# Designing a minibinder for a Bradyrhizobium DUF6894 domain-containing protein

Target sequence: MPRYYFNIHNGHPFEDRVGEDLPDEEAAWKNALLLTRDIEDVLAPGGAWRLEVIKTDGSPLYRIDIKAERANDAPSNSATPGDSDSPDG

Starting minibinder: QFNLSSRGRLRIEVDKNGVIKSVRFELSGTFTEKSEEDVRRAERMLAFVRRQKKSLSRLGKLSEKAENQFYEIILAIRRLIRRLRQ

Here is the predicted structure of the unmutated complex.
């Protein structure tokens, strides 16, 4: 049964040194998806994290990147939608 | 101060500014494979740790290192549950 490692990086790296014996790559992907639920609860606006699934030979198999941003920190459109200057209400 | 159960304890180190620098989970005793009671106990431990992580994260007091230590603890408990079920 192959072993897979589930590393995270949230500005501070965590290397999984134990790993999990799983039947195949599909099971590894499903496990990675379940782990994202445990990480999402701590994701704040402006935060980011990466989860990497690593095989025993050290090669990466899957990578999940999540970034949360405040909308006013992202590139703005040239016209602001209807909240700023439009008293249409 | 947090107490999970008679067999598990969550330890938190806080600096002078109220930031949580580190988190450790202390587990005592043993778990028996294929024991439904021990699987349920481990599941309650997992739920407790997840709830504490979420609560402390919402207060904005977790350092990046402490967040990763919660993740490590969650991984360890999930692996325990899988081992207990086979």
């Amino acid at each position: 049964m192959p072993r897979y490692y589930f590393n995270i990086h949230n500005g501070h790296p965590f290397e999984d040194r134990v790993g999990e014996d799983l039947p195949d790559e599909e099971a590894a992907w499903k496990n990675a998806l379940l782990l994202t639920r445990d990480i999402e609860d701590v994701l704040a606006p402006g935060g980011a994290w990466r989860l990497e699934v690593i095989k025993t030979d050290g090669s990466p198999l899957y990578r999940i990147d999540i970034k949360a941003e405040r909308a006013n920190d992202a590139p703005s459109n040239s016209a602001t939608p209807g909240d700023s200057d439009s008293p249409d209400g | 101060q947090f107490n999970l159960s008679s067999r598990g304890r969550l330890r938190i180190e806080v600096d002078k500014n109220g930031v949580i620098k580190s988190v450790r989970f202390e587990l005592s005793g043993t778990f028996t494979e294929k024991s439904e009671e021990d699987v349920r106990r481990a599941e309650r431990m997992l739920a407790f740790v997840r709830r504490q992580k979420k609560s402390l994260s919402r207060l904005g007091k977790l350092s990046e290192k402490a967040e990763n230590q919660f993740y490590e603890i969650i991984l360890a408990i999930r692996r325990l549950i899988r081992r207990l079920r086979q």

All structures and binding changes here come from a computational model judging predicted interfaces, not from measurements.

## Along the binder's second helix

For binding to the target, E72→R is predicted to be detrimental. In the starting design, our first baseline, the binder's E72 lies against the target's F14. With arginine there, the model cannot place the binder reliably, so there are no new contacts to explain the loss.

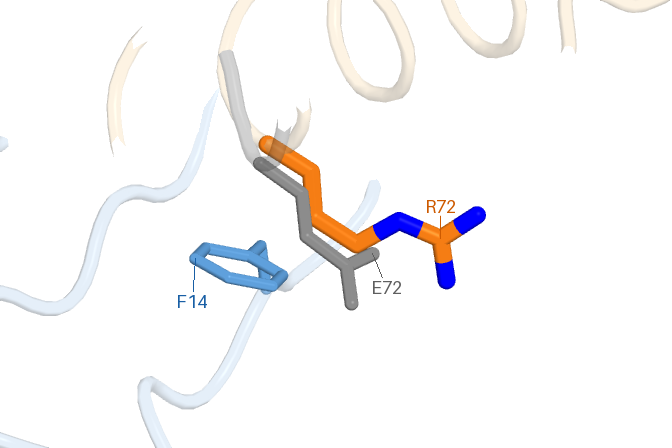
E72→R beside the target's F14, with the old side chain in gray, the new one in orange and target residues in blue. Dashes in these pictures mark polar contacts in a single prediction; a bond that most other predictions lack is treated as absent in the text.

For F2→L/R82→Y, the model expects binding to fall. The binder's F2, in its first strand, has no consistent contact with the target, while R82, near the end of helix 2, forms a salt bridge with the target's E20. Tyrosine cannot keep that charge pair, but the variant's pose is uncertain and either replacement could be responsible.

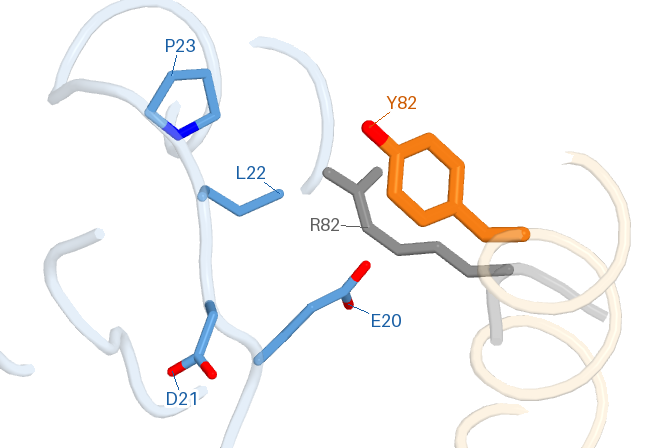
R82→Y with the target's E20, D21, L22 and P23.

Evaluated alone, R82→Y gets an unfavorable prediction. The charge that pairs with the target's E20 is gone, and again no dependable complex emerges. Tyrosine is therefore enough to set this baseline back without the replacement at position 2.

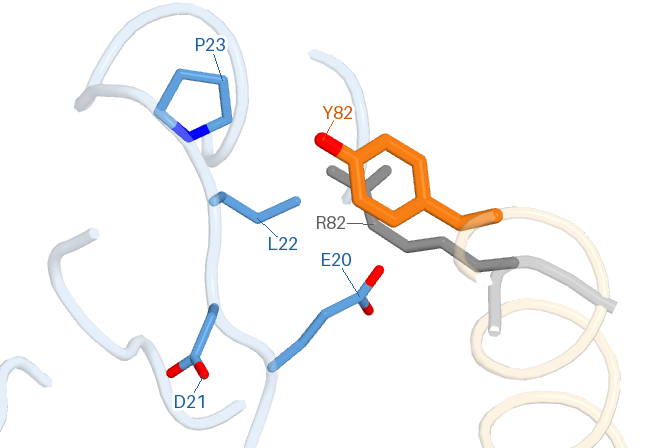
R82→Y near the target's loop from E20 to P23.

The E67→M/R78→E variant is modelled as a far worse binder than the baseline. The binder's E67 hydrogen-bonds to the target's N10 and rests on V42, while R78 hydrogen-bonds to the target's N31 and lies across L34 and L35. Methionine is a poor hydrogen-bonding partner, and glutamate brings negative charge toward an acidic surface. Both are plausible costs, but the pose is unresolved and I cannot separate them.

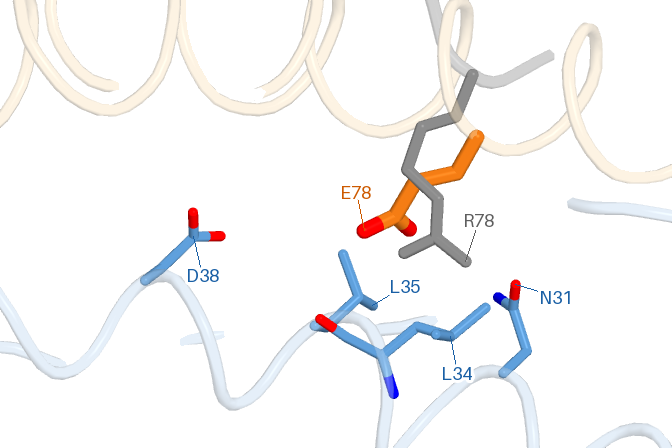
R78→E with the target's N31, L34, L35 and D38.

With R82→S, the complex is expected to form about as readily as before. Serine gives up the salt bridge to the target's E20 and finds no lasting contact in its place. The bridge thus looks dispensable, and its loss alone is unlikely to explain the result with tyrosine.

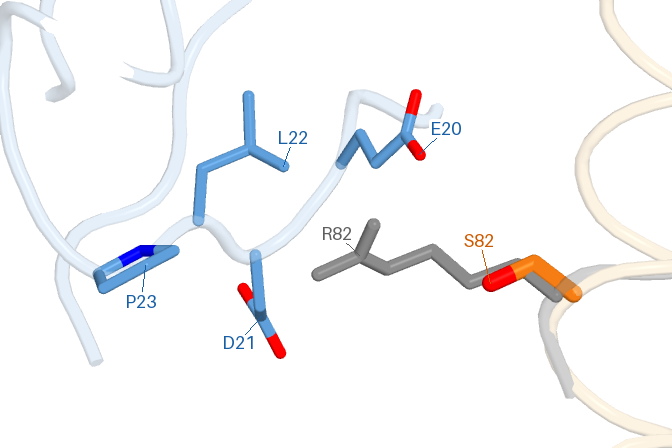
R82→S beside the target's E20, D21, L22 and P23.

## Across both helices

K53→F/R82→Y is predicted to be strongly beneficial, and it becomes the baseline. On the binder's helix 1, K53 hydrogen-bonds to the backbone of the target's D38 and touches V42; F53 instead settles against I39 and V42. Y82 trades the bridge to the target's E20 for packing on L22. The binder's R50 also picks up the target's R37 backbone and packs against D38, while its E64 shifts from the target's N10 and G11 to H12.

Both rings find aliphatic partners, which suggests a gain from burying nonpolar surface. Since R82→Y alone is unfavorable, F53 seems to make the difference, but it is never tested alone and the two may cooperate.

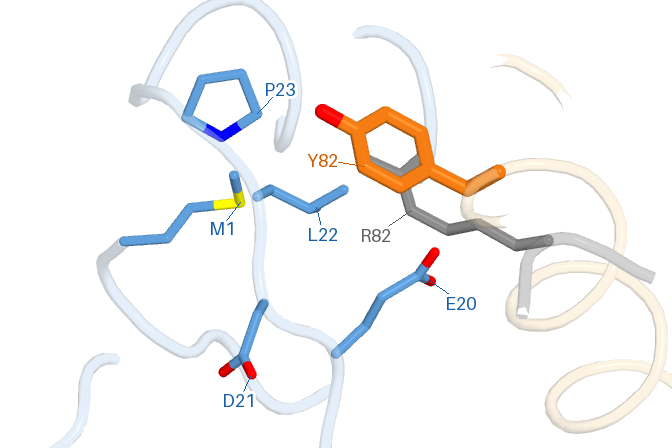
R82→Y with the target's E20, L22 and P23.

For Y71→K, the model expects binding to fall. The binder's Y71, in helix 2, sits on the target's I8, F14 and I39. Lysine keeps the first two and adds hydrogen bonds to the target's N10 and H12 backbone, but loses I39, as does the binder's F53. There is also an exchange at the target's H12, which gains a hydrogen bond from the binder's E67 and loses one from N68. Polar contacts apparently cannot replace a broad ring on this hydrophobic patch.

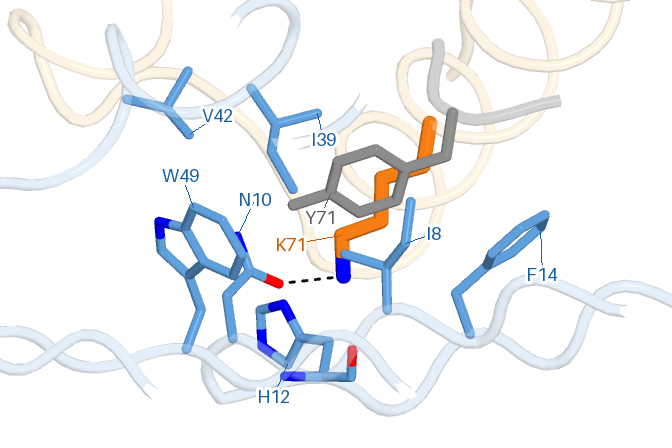
Y71→K among the target's I8, N10, H12, F14 and I39.

The computed call on S57→Y is favorable, and this replacement is carried forward. In helix 1, serine touches only the target's V42. Tyrosine keeps that contact and is long enough to hydrogen-bond to the target's N10. The extra reach may account for the gain, even though the binder's F53 slips off the target's I39.

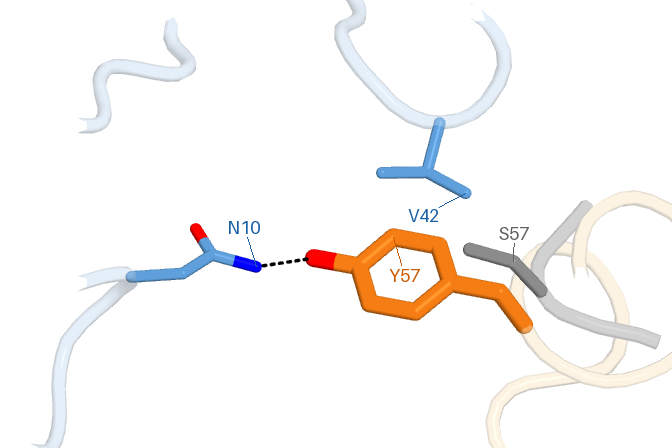
S57→Y with the target's N10 and V42.

The R79→Q/Y82→V variant is predicted to be a worse binder than the baseline. In helix 2, R79 lies along the target's V18 and E20; glutamine keeps E20 and hydrogen-bonds to the G19 backbone, but leaves V18. Valine at 82 only grazes the target's E20 and L22, whereas tyrosine rests properly on L22. Thinner packing on this loop is a reasonable explanation, though neither replacement is isolated.

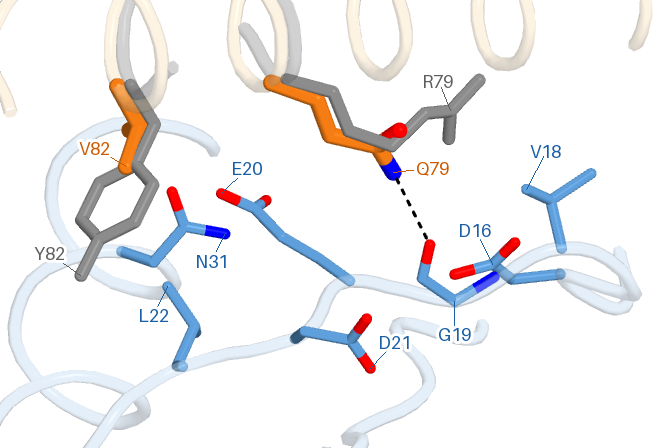
R79→Q/Y82→V against the target's V18, G19, E20 and L22.

## Around the target's N10 and F14

If the binder undergoes E67→R, the complex is expected to form far less readily. Glutamate hydrogen-bonds to the target's N10 and leans on H12, while arginine holds only the N10 backbone. The binder's N68 also loses its hydrogen bond to the target's H12. New links from the binder's Y71 to the target's N10, and from its R79 to the target's D16, do not compensate. I suspect the longer, oppositely charged side chain upsets the fit against this loop, despite the target's overall acidity.

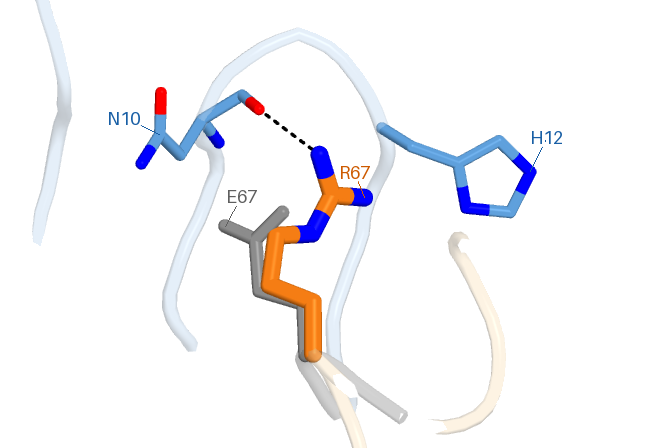
E67→R beside the target's N10 and H12.

Y71→W is predicted to be beneficial, and it joins the baseline. Tryptophan keeps tyrosine's contacts with the target's I8, F14 and I39 and extends to D38, V42 and W49. The binder's Y57 now reaches the target's W49 too, although its R50 no longer packs against the target's D38. The larger ring seems to fill the space between the target's strands and helix more completely, which fits the loss seen with slender lysine.

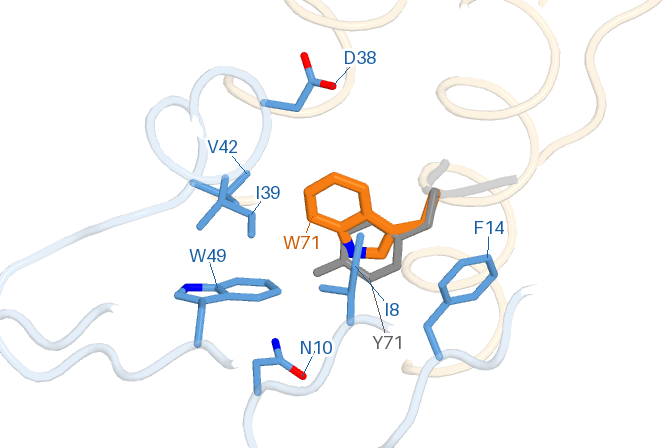
Y71→W among the target's I8, F14, D38, I39, V42 and W49.

For N68→Q, the model expects binding to hold, so the baseline keeps asparagine. Both amides, on helix 2, hydrogen-bond to the target's P13 backbone and lie against F14. Glutamine drops the hydrogen bond to the target's H12, and the binder's E67 stops packing there as well. Those H12 contacts appear expendable, so they are probably not the whole explanation for E67→R.

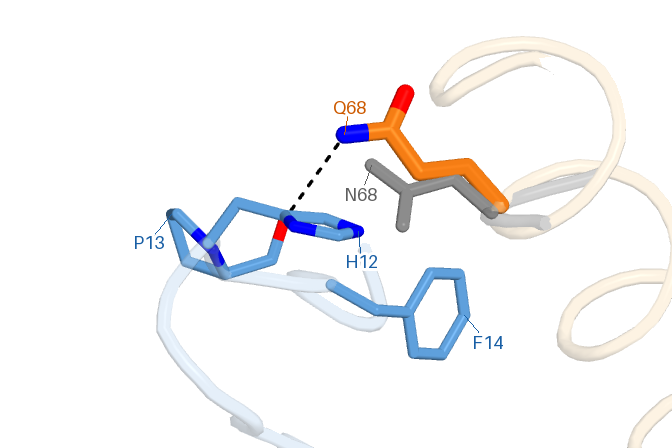
N68→Q with the target's H12, P13 and F14.

## The target's acidic side chains

R50→Q receives an unfavorable prediction. From helix 1, arginine forms salt bridges with the target's D38 and D41 and hydrogen-bonds to the R37 backbone. Glutamine manages just one hydrogen bond, to D38. The binder's W71 also loses the target's V42, and its I74 loses the target's D38. A long, positive side chain that spans both aspartates probably helps seat the neighboring hydrophobic residues.

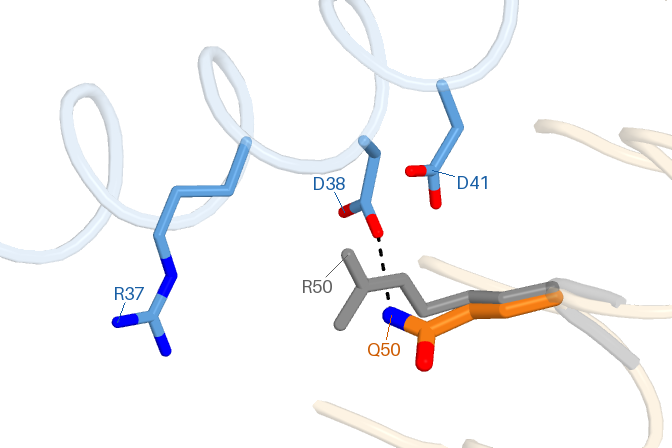
R50→Q facing the target's R37, D38 and D41.

The K54→E variant is modelled as about as good a binder as the baseline, and it is not kept. In helix 1, lysine touches the target's D41 without forming a salt bridge. Glutamate keeps the contact while placing like charges close together. The contacts do not show why this is tolerated, though an exposed side chain might be screened by water.

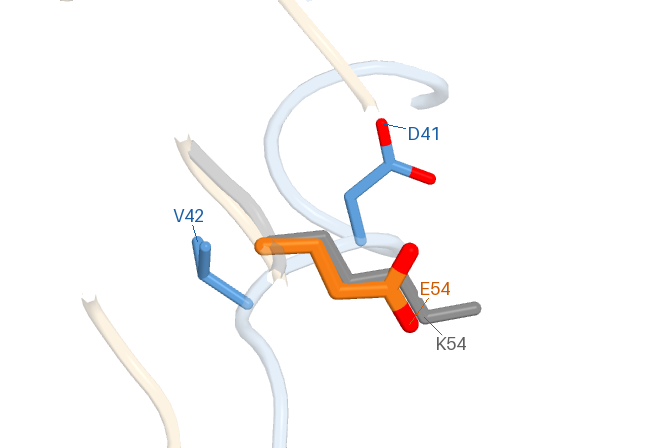
K54→E next to the target's D41 and V42.

With R79→M, the complex is expected to form just about as readily, and arginine stays. Methionine keeps the target's E20 and exchanges V18 for L22, while the binder's L75 gains the target's F6 and its Y82 gains P23. Positive charge seems unnecessary at 79 when a long side chain can pack along the loop.

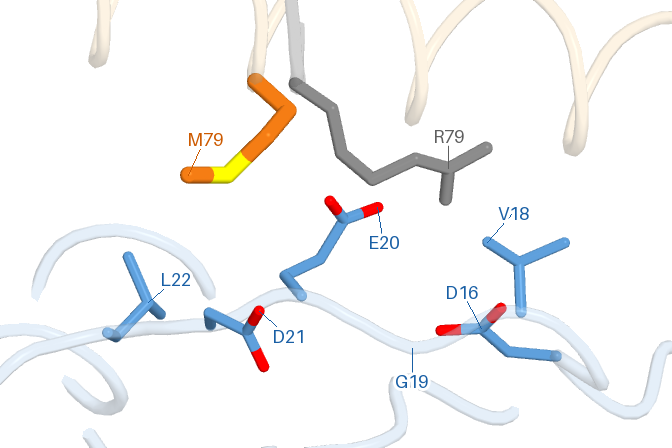
R79→M along the target's V18, E20 and L22.

## Around the target's V42 and W49

Y57→S is predicted to be neutral, so tyrosine remains. In this baseline the binder's Y57 rests on the target's V42 and W49, with no hydrogen bond to N10, and serine retains only V42. Undoing an earlier gain thus has no clear cost. Perhaps the binder's W71, which covers both V42 and W49 of the target, makes the tyrosine partly redundant.

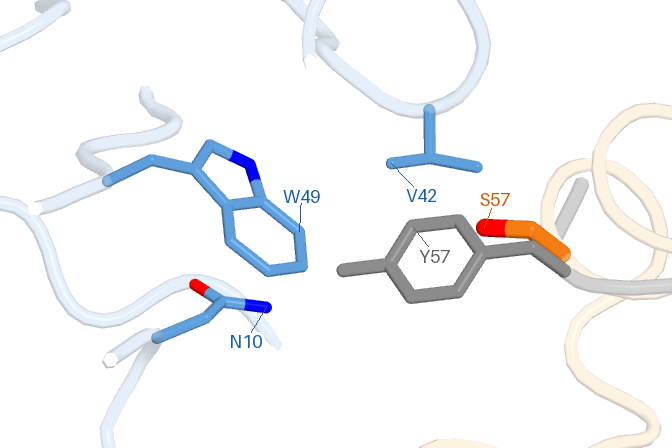
Y57→S with the target's N10, V42 and W49.

For R50→K/W71→F, the model expects binding to fall sharply. Lysine packs and pairs with the target's D38 but misses D41 and the R37 backbone. Phenylalanine keeps the target's I8, F14 and I39 but falls short of D38, V42 and W49, and the binder's Y57 loses the target's W49 too. Each replacement preserves the general chemistry while shrinking its reach, so both may contribute.

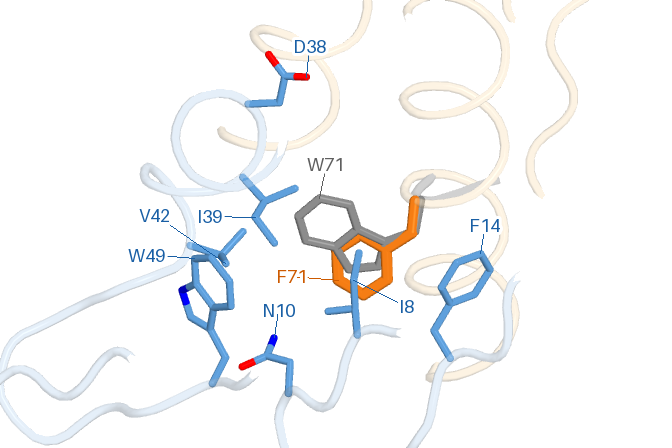
W71→F among the target's I8, F14, D38, I39, V42 and W49.

The computed call on R50→H/W71→V is strongly unfavorable. Histidine is shorter than arginine and mostly uncharged, a poor match for the target's D38 and D41, and valine offers little of tryptophan's surface to the hydrophobic patch. That is chemical reasoning only, since no trustworthy pose emerges and the two effects cannot be separated.

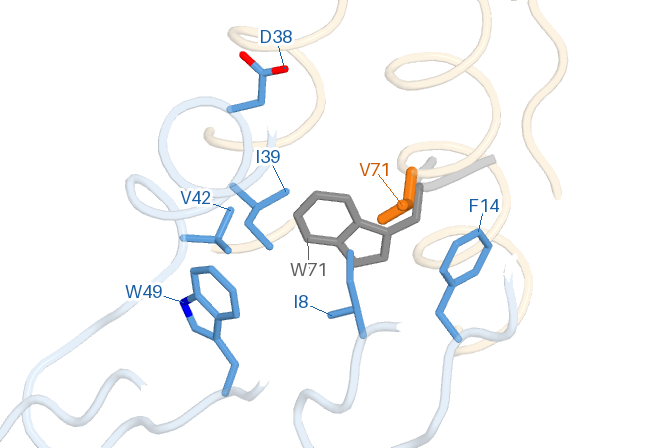
W71→V with the target's I8, F14, I39, V42 and W49.

## What this target wants from a binder

The best design carries K53→F/S57→Y/Y71→W/R82→Y. It is predicted to bind far better than the start, with a confidently modelled interface.

Final minibinder: QFNLSSRGRLRIEVDKNGVIKSVRFELSGTFTEKSEEDVRRAERMLAFVRRQFKSLYRLGKLSEKAENQFWEIILAIRRLIYRLRQ

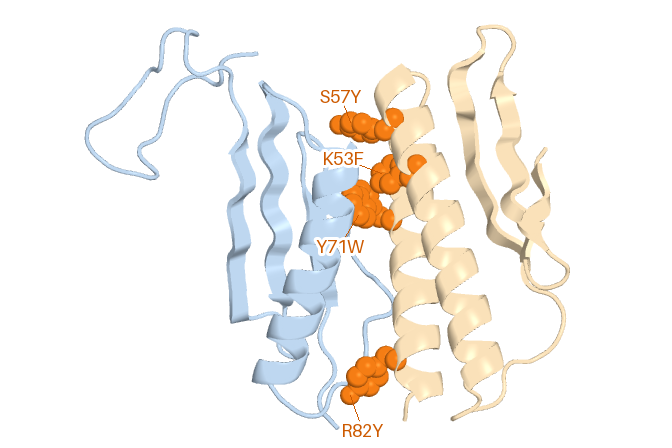
The whole final complex, with the target in pale blue, the binder in pale orange and side chains that differ from the start as orange spheres.

The predictions favor a large aromatic at binder position 71, with tryptophan the best tried, covering the target's I8, F14, I39, V42 and W49. Beside it they favor arginine at 50, bridging the target's D38 and D41, and glutamate at 67, hydrogen-bonded to the target's N10. The binder's F53 and Y82, resting on the target's V42 and L22, are supported as a pair.

Binder positions 54, 68 and 79 tolerate the single replacements tried, and tyrosine at 57 looks optional once W71 is present. The predictions argue against smaller side chains at 50 and 71, and against arginine at 67 or 72. Although this target is acidic, positive charge appears useful where it reaches specific carboxylates, and adding it elsewhere can cost predicted affinity.